# Mutating an antibody Fv against a DUF1259 protein

The target was a DUF1259 domain-containing protein from Planococcaceae.

Target sequence: MSEKERFAQTAQKVAALMKANFDLVAYECQIKKNRTFSILTNKASYICTLELAISFKQLADNGNACNKAEILLLPEEFPAFSFTLKEHAIPLPADSCQKLLANHRLISYYIETLEPPEHFAARLSAAFKTIEPLDNQSIWVY

Starting Fv, numbered sequentially along each chain: VH: QITLKESGPTLVKPTQTLTLTCTFSGFSLRNRRESDSWIRQPPGKALEWLASIQWDDTTYYNPSLKSRLTVTKDTSKNQVVLTMTNMDPVDTATYYCARRFRLYFDYWGQGTLVTVSS VL: DIQMTQSPSSLSTSVGDRVTITCRASQDIFFYLAWYQQKPGKAPKLLIYDADILESGVASRFSGSGSGTDFTFTISSLQPEDVATYFCQQRFEFPWTFGQGTKLEIK

Folding the sequences together gives this model.
Amino acid sequence: MSEKERFAQTAQKVAALMKANFDLVAYECQIKKNRTFSILTNKASYICTLELAISFKQLADNGNACNKAEILLLPEEFPAFSFTLKEHAIPLPADSCQKLLANHRLISYYIETLEPPEHFAARLSAAFKTIEPLDNQSIWVY
Amino acid sequence: QITLKESGPTLVKPTQTLTLTCTFSGFSLRNRRESDSWIRQPPGKALEWLASIQWDDTTYYNPSLKSRLTVTKDTSKNQVVLTMTNMDPVDTATYYCARRFRLYFDYWGQGTLVTVSS
Amino acid sequence: DIQMTQSPSSLSTSVGDRVTITCRASQDIFFYLAWYQQKPGKAPKLLIYDADILESGVASRFSGSGSGTDFTFTISSLQPEDVATYFCQQRFEFPWTFGQGTKLEIK
Repeated sequence: MSEKERFAQTAQKVAALMKANFDLVAYECQIKKNRTFSILTNKASYICTLELAISFKQLADNGNACNKAEILLLPEEFPAFSFTLKEHAIPLPADSCQKLLANHRLISYYIETLEPPEHFAARLSAAFKTIEPLDNQSIWVY
Repeated sequence: QITLKESGPTLVKPTQTLTLTCTFSGFSLRNRRESDSWIRQPPGKALEWLASIQWDDTTYYNPSLKSRLTVTKDTSKNQVVLTMTNMDPVDTATYYCARRFRLYFDYWGQGTLVTVSS
Repeated sequence: DIQMTQSPSSLSTSVGDRVTITCRASQDIFFYLAWYQQKPGKAPKLLIYDADILESGVASRFSGSGSGTDFTFTISSLQPEDVATYFCQQRFEFPWTFGQGTKLEIK
């Protein structure tokens, strides 16, 4: 099996775990998903779109790749998301890089690991279930 | 408005299993991403979070106690049930149920004192 | 687990005085902090959330400030009905943990 075929198969597995489509761009697999909310304030109603972006590149023969994710979260979503990520059966690699930017309206959570992309995606997929809407649309009152 | 009430035994012997029920009523105009939690307070001591159950039935447990705790929800009865196994005298505390909208506990029950003694 | 340490553990002061209580987290919790009031035999009542936002229906003499690891709760002018135990709670990560409390009394 060629390197190109292995990369494409890995990208398909990752996309399946994330329930999303992928793009192959410049030797990188990229997945983007959007979540849309209605936000009510005392002045107005807004539609807010929160992006999550996941990528991997440099898939090695041992199955490891450089994985990255940037996840936009509402502040209320972060504790459950983080807990599920930390308590997953596939632990975060000890050398993972995590960065959080936070204010009262928005969390930007950045994760970078060196591991199999399937492990990275499985862990993130489990965490995403804590923030995915049910059949109902969410309306957030601030 | 939203009210919460804890019910269950007030006296339990060591090693027995405690079952507490939180019954809630009323509705909030707040968002629908609520969770229900159990929190206890030993006499004269700090509050301790025990467990939570989310709107989608996902459960979270305090890692120090997780082998002893189970939380279930019956939405048809508006009830959340805590089960805590192998009770010990150090577990004597007031047990609260609380509901979280947004980021913090904004509705609490009155609490029920559970005494664990022979 | 994130440890929350309050200071002082008890405080006795006069009606009309300014009261200040501090809470320190063992790691950065950003703004994920709440302040509660608890009167004897009663459930806690939420006063301040997200470090500095006053809960609806709470008197304006209560306020909070801080971020990161160091947080302050203030009563601008103590009233007789404010006799209670006050405590902080972090909600940045599970397990959610509470400060040990500050018992406030009137001289």

Every structure and binding outcome described here came from computation rather than experiment.

## 1. Heavy-chain R32Y

What heavy-chain R32Y did to predicted binding was leave it about unchanged. Neither arginine nor tyrosine at this CDR-H1 position kept a steady hold on the target, so there was apparently little to gain or lose. The starting design remained the baseline.

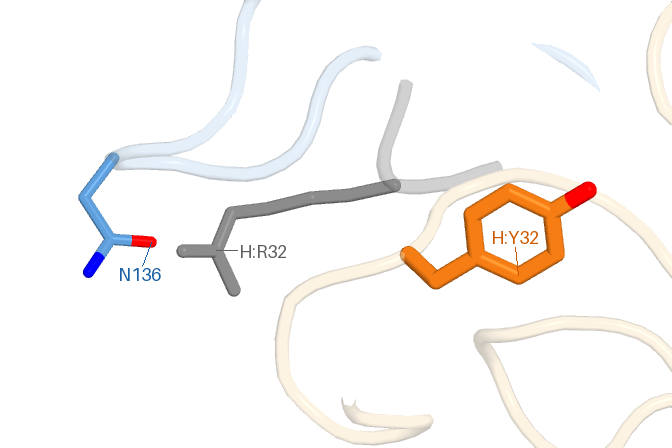
Heavy-chain R32Y is shown with target N136, the old side chain in gray, the new in orange and the target in blue. These views use one predicted model apiece and draw its polar contacts as dashes; the text counts only contacts that most of the models share.

## 2. Heavy-chain W55R/Y60F

Of the baseline and the heavy-chain W55R/Y60F design, the better predicted binder was the new design. In CDR-H2, W55 had rested on target L134, whereas R55 found no lasting partner. F60 kept the tyrosine's contact with target F83 and added A80, a nonpolar helical patch that may suit a ring without a hydroxyl.

Elsewhere, heavy-chain R32 reached target L134, and heavy-chain R33 engaged target T130 and I131, while the light chain lost contacts with target P75 and A102. Neither mutation could be credited alone, and both entered the baseline.

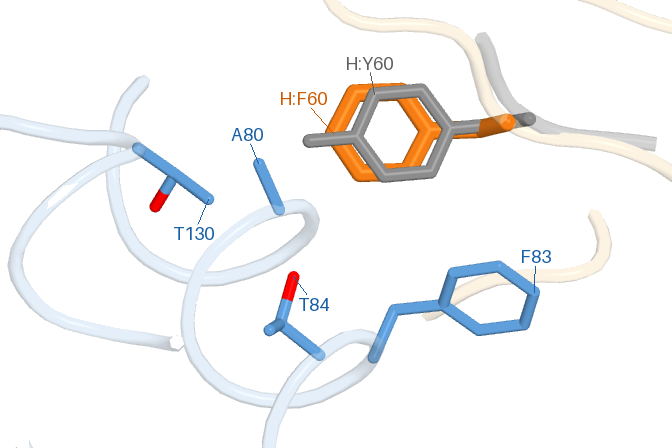
Heavy-chain Y60F is shown with target A80, F83, T84 and T130.

## 3. Heavy-chain R102I

It seemed from the predictions that heavy-chain R102I bound less strongly than the baseline. This CDR-H3 arginine had grazed target E76, V141 and Y142, while isoleucine grazed only E76. Removing a positive charge near the glutamate may have been costly, although light-chain contacts also rearranged. R102 was kept.

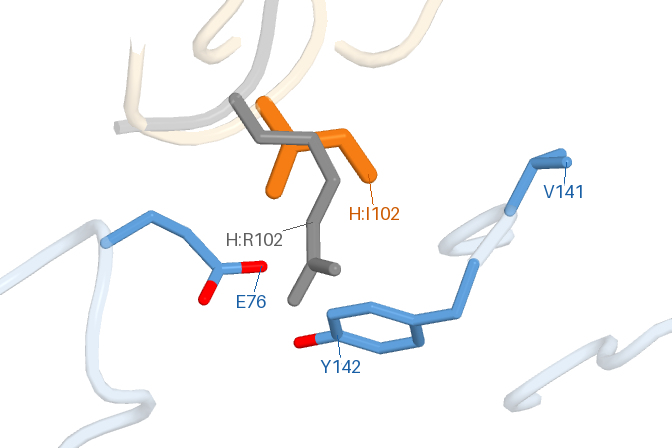
Heavy-chain R102I is shown with target E76, V141 and Y142.

## 4. Light-chain F92L

The predicted affinity of light-chain F92L was an improvement over the baseline. Both side chains at this CDR-L3 position lay against target F78 and L100, so the local contacts did not explain the gain. Leucine may have let the Fv settle differently: heavy-chain R32 gained hydrogen bonds to the target backbone at K129 and T130, though heavy-chain R33 lost one at E132. F92L was carried forward.

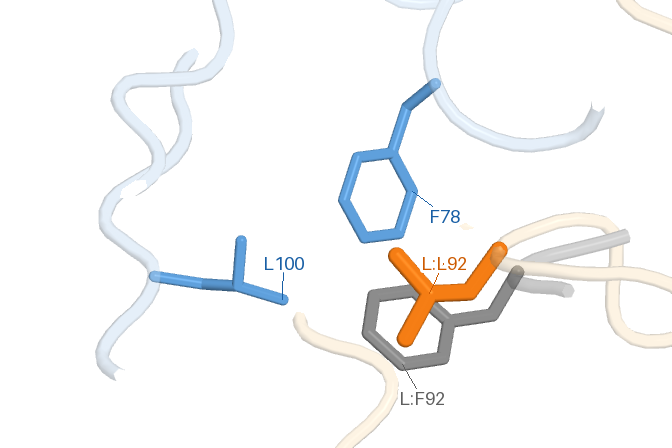
Light-chain F92L is shown with target F78 and L100.

## 5. Light-chain F30L/W96M

Relative to the baseline, light-chain F30L/W96M was expected to bind worse. In CDR-L1, F30 had covered target L100 and A102, but leucine reached only L100. In CDR-L3, methionine preserved the tryptophan's contact with target P79. Reduced aromatic surface may have outweighed new heavy-chain contacts with target E76, W140 and Y142, but the two mutations' effects could not be separated. Both were dropped.

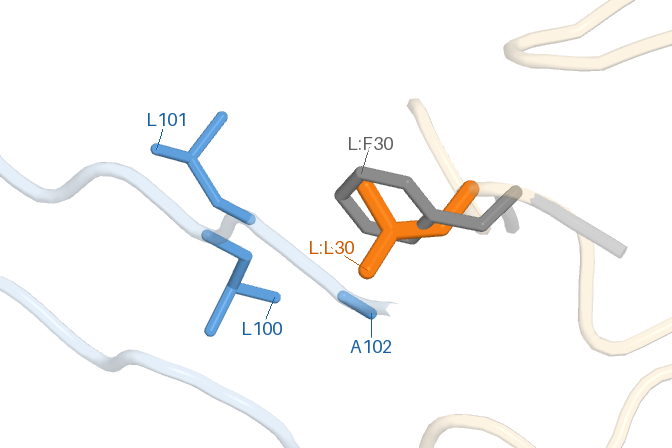
Light-chain F30L is shown with target L100, L101 and A102.

## 6. Heavy-chain Q54M

The effect of heavy-chain Q54M was to leave modelled binding much as it was. The CDR-H2 glutamine had only brushed target A80 and T130, and methionine made no persistent contact, suggesting a peripheral position. A new hydrogen bond from heavy-chain N31 to the backbone of target V141 brought no evident benefit. The baseline stood.

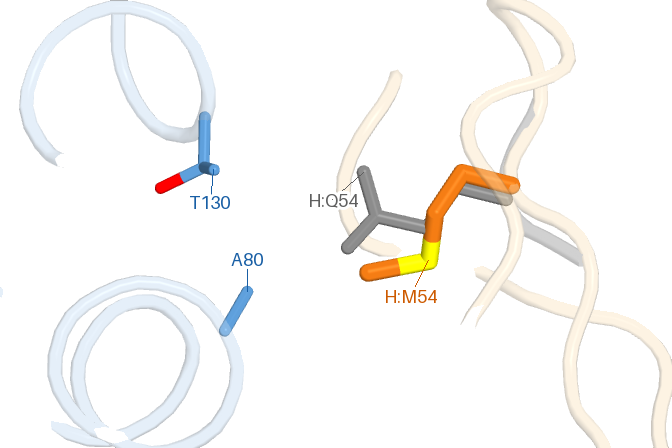
Heavy-chain Q54M is shown with target A80 and T130.

## 7. Light-chain R91A

Between the baseline and light-chain R91A, the mutant was the stronger computed binder. The CDR-L3 arginine had made glancing contact with target P75 and P79, and alanine retained only the touch on P79.

The larger changes lay elsewhere. Heavy-chain R33 gained a salt bridge to target E76 and a hydrogen bond to the backbone of V141, and heavy-chain L103 settled against target P79. Light-chain Y32 let go of target A102 and N103. Removing a bulky, charged side chain plausibly allowed the heavy-chain loops to fit more closely. R91A joined the baseline.

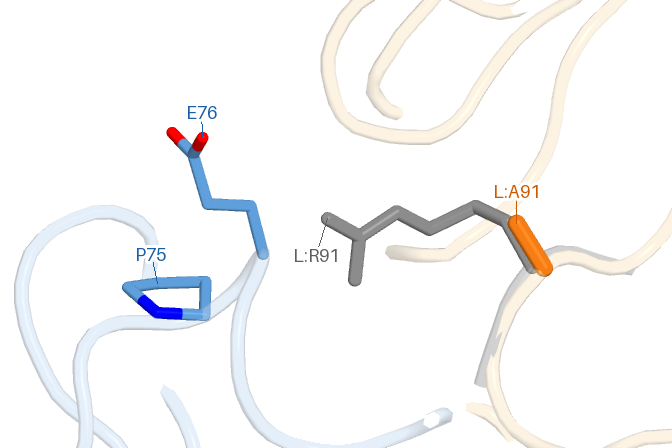
Light-chain R91A is shown with target P75 and E76.

## 8. Heavy-chain R55L

Heavy-chain R55L appeared, in the models, to bind about as strongly as the baseline. By this stage R55 lay against target L134 and formed a salt bridge with D135, whereas leucine only skimmed L134. The salt bridge therefore seemed to add little, as is common for ion pairs that compete with water. R55 stayed.

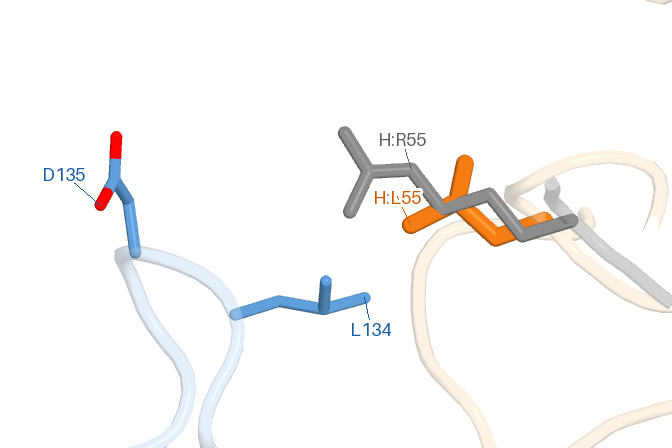
Heavy-chain R55L is shown with target L134 and D135.

## 9. Heavy-chain R55W/light-chain L92A

For heavy-chain R55W/light-chain L92A, predicted affinity showed a steep decline from the baseline. Tryptophan gave up target L134 and D135 for a faint contact with E132. Alanine scarcely reached target F78 and P79, where leucine had packed against F78. Heavy-chain R33 also lost its bond to target V141, and light-chain Y32 its contact with target I107.

Since R55L had been tolerated, the missing salt bridge was an unlikely sole cause. A gap beside target F78, the bulk of tryptophan, or both could have been responsible. Neither mutation was kept.

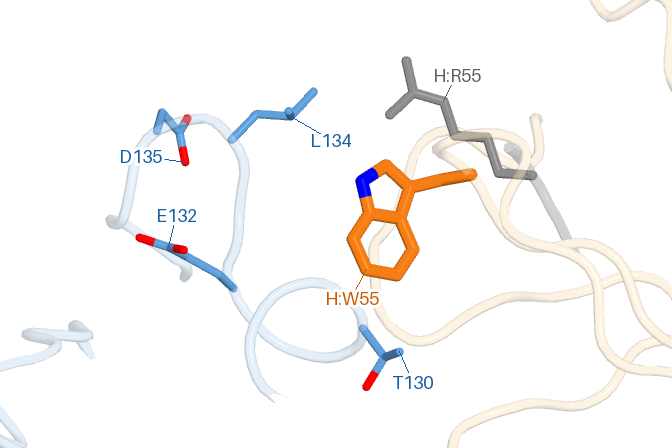
Heavy-chain R55W is shown with target T130, E132, L134 and D135.

## 10. Light-chain Y32F

Compared with the baseline, light-chain Y32F was predicted to bind worse. The CDR-L1 tyrosine had contacted target P75 and I107 and hydrogen-bonded to the P75 backbone. Phenylalanine kept the packing and added target A102 but lost the bond, and light-chain F31 slipped off target P75. The hydroxyl probably helped position this loop, and Y32 was retained.

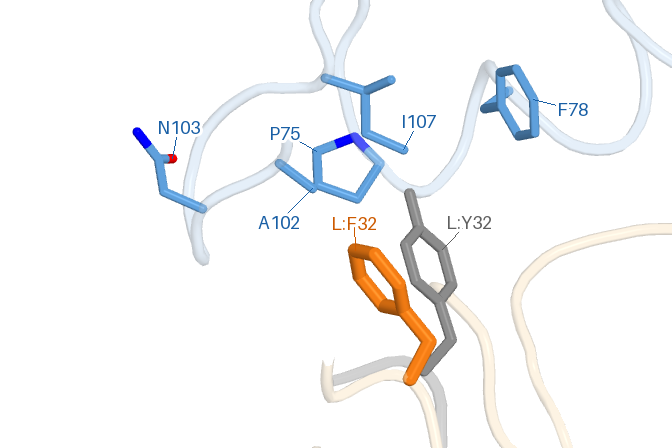
Light-chain Y32F is shown with target P75, F78, A102, N103 and I107.

## 11. Heavy-chain R33H

What heavy-chain R33H did to computed binding was weaken it. The CDR-H1 arginine had paired with target E76, lain against W140 and hydrogen-bonded to the backbone of V141. Histidine, shorter and mostly uncharged, kept only the W140 contact, which pointed to the polar interactions as the loss that mattered. The mutation was set aside.

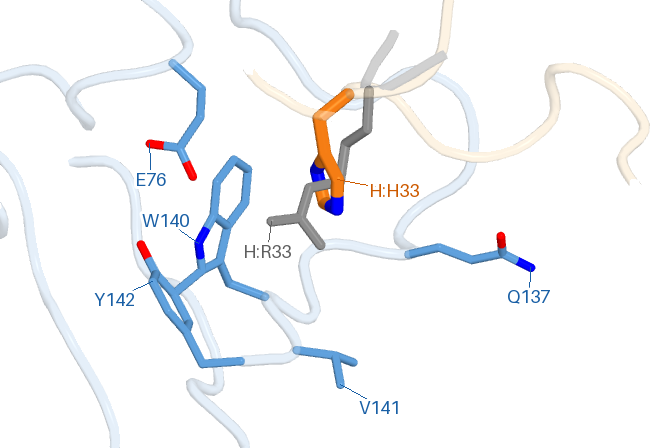
Heavy-chain R33H is shown with target E76, Q137, W140, V141 and Y142.

## 12. Heavy-chain R32L

Of the baseline and heavy-chain R32L, the better modelled binder was the baseline. R32 had rested on target T130 and hydrogen-bonded to the backbone at K129, T130 and E132. Leucine, whose side chain cannot donate such bonds, merely grazed target P133. The earlier tolerance of R32Y likely reflected a background in which these bonds had not yet formed. R32 was kept.

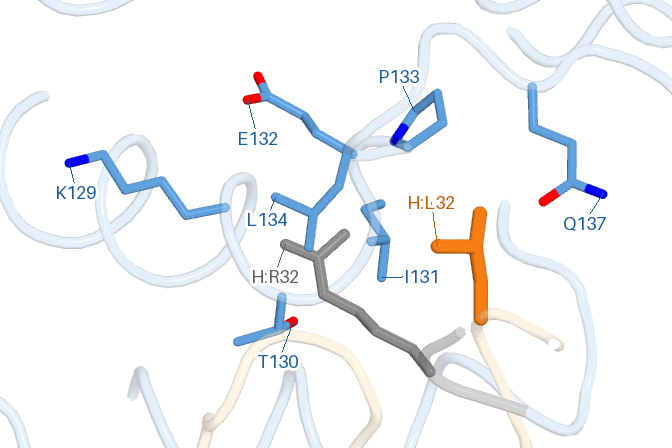
Heavy-chain R32L is shown with target K129 through L134 and Q137.

## 13. Heavy-chain R33G

The predictions suggested that heavy-chain R33G bound less strongly than the baseline. With no side chain, glycine held none of arginine's contacts with target E76, W140 and V141, and it may also have loosened the loop. The baseline was unchanged.

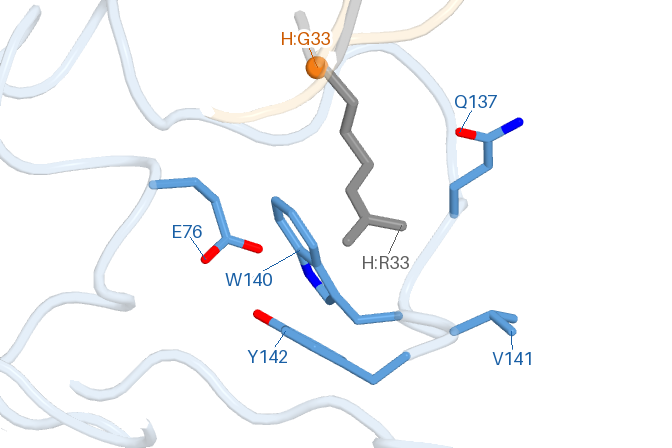
Heavy-chain R33G is shown with target E76, Q137, W140, V141 and Y142.

## 14. Light-chain D50N

The computed affinity of light-chain D50N marked a decline from the baseline. Both residues at this CDR-L2 position sat against target H104, so the contacts offered no explanation. Because the two are similar in size, aspartate's negative charge may have been what suited the histidine. D50 stayed.

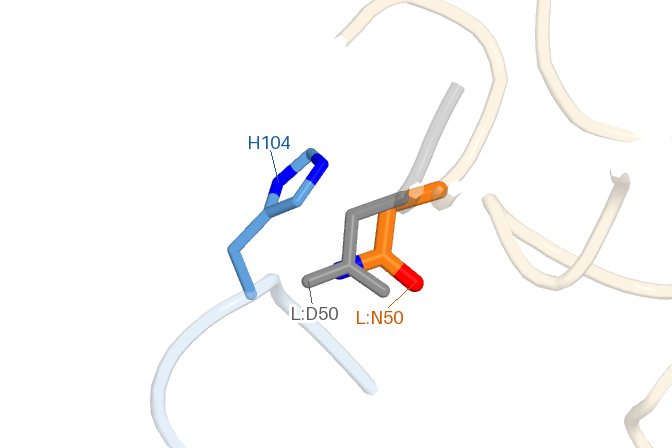
Light-chain D50N is shown with target H104.

## 15. Heavy-chain R33K

Relative to the baseline, heavy-chain R33K was expected to bind more weakly. Lysine still lay against target W140 but formed neither the E76 salt bridge nor the V141 backbone bond. Positive charge alone seemed insufficient, perhaps because only arginine's longer reach and branched guanidinium group could serve both partners. R33 was retained.

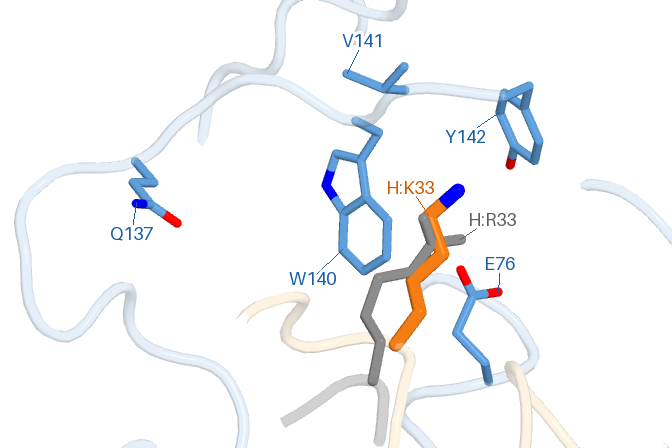
Heavy-chain R33K is shown with target E76, Q137, W140, V141 and Y142.

## 16. Heavy-chain R32L/R33P

The effect of heavy-chain R32L/R33P was to weaken predicted binding. Neither new residue held on to the target, and the Fv shifted position. Heavy-chain R102 and L103 lost target E76 and P79, respectively, and light-chain F31 lost target P75. New contacts from heavy-chain L103 and light-chain Y32 apparently could not replace the two arginine anchors. Both mutations were discarded.

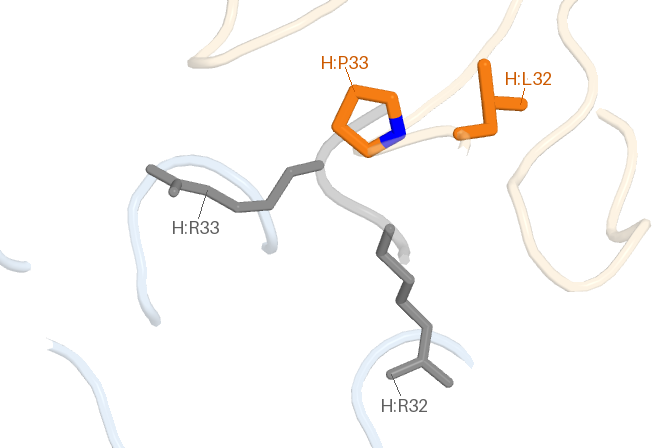
Heavy-chain R32L/R33P is shown with the old binder laid onto the new pose and no target residue near enough to draw.

## The final design and the target's preferences

Design 7 was the best overall. It combined heavy-chain W55R/Y60F with light-chain R91A/F92L and was predicted to bind far better than the starting Fv, with a confidently modelled interface.

Final sequence: VH: QITLKESGPTLVKPTQTLTLTCTFSGFSLRNRRESDSWIRQPPGKALEWLASIQRDDTTFYNPSLKSRLTVTKDTSKNQVVLTMTNMDPVDTATYYCARRFRLYFDYWGQGTLVTVSS VL: DIQMTQSPSSLSTSVGDRVTITCRASQDIFFYLAWYQQKPGKAPKLLIYDADILESGVASRFSGSGSGTDFTFTISSLQPEDVATYFCQQALEFPWTFGQGTKLEIK

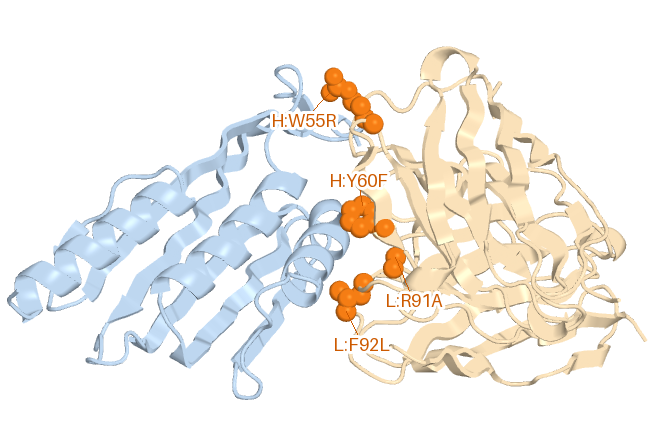
The whole final complex is shown with the target in pale blue, the binder in pale orange and side chains that differ from the start as orange spheres.

On the heavy chain, the predictions favored arginine at position 32 to bond with the target backbone around T130, at 33 to link target E76 and V141, and at 102 beside target E76. Heavy-chain F60 suited target A80 and F83, though it was never tested alone, and position 55 accepted arginine or leucine.

On the light chain, they favored a small residue at 91, leucine at 92 against target F78, tyrosine at 32 for the backbone of target P75, and aspartate at 50 beside target H104. Light-chain F30, F31 and F94 supplied aromatic packing and E93 paired with target K86, but their individual contributions were not isolated.

The predictions argued against replacing the engaged heavy-chain CDR-H1 arginines, even with lysine at 33, and against removing the light-chain Y32 hydroxyl or D50 charge. They also disfavored shrinking light-chain F30 and W96 together and, most strongly, pairing tryptophan at heavy-chain 55 with alanine at light-chain 92.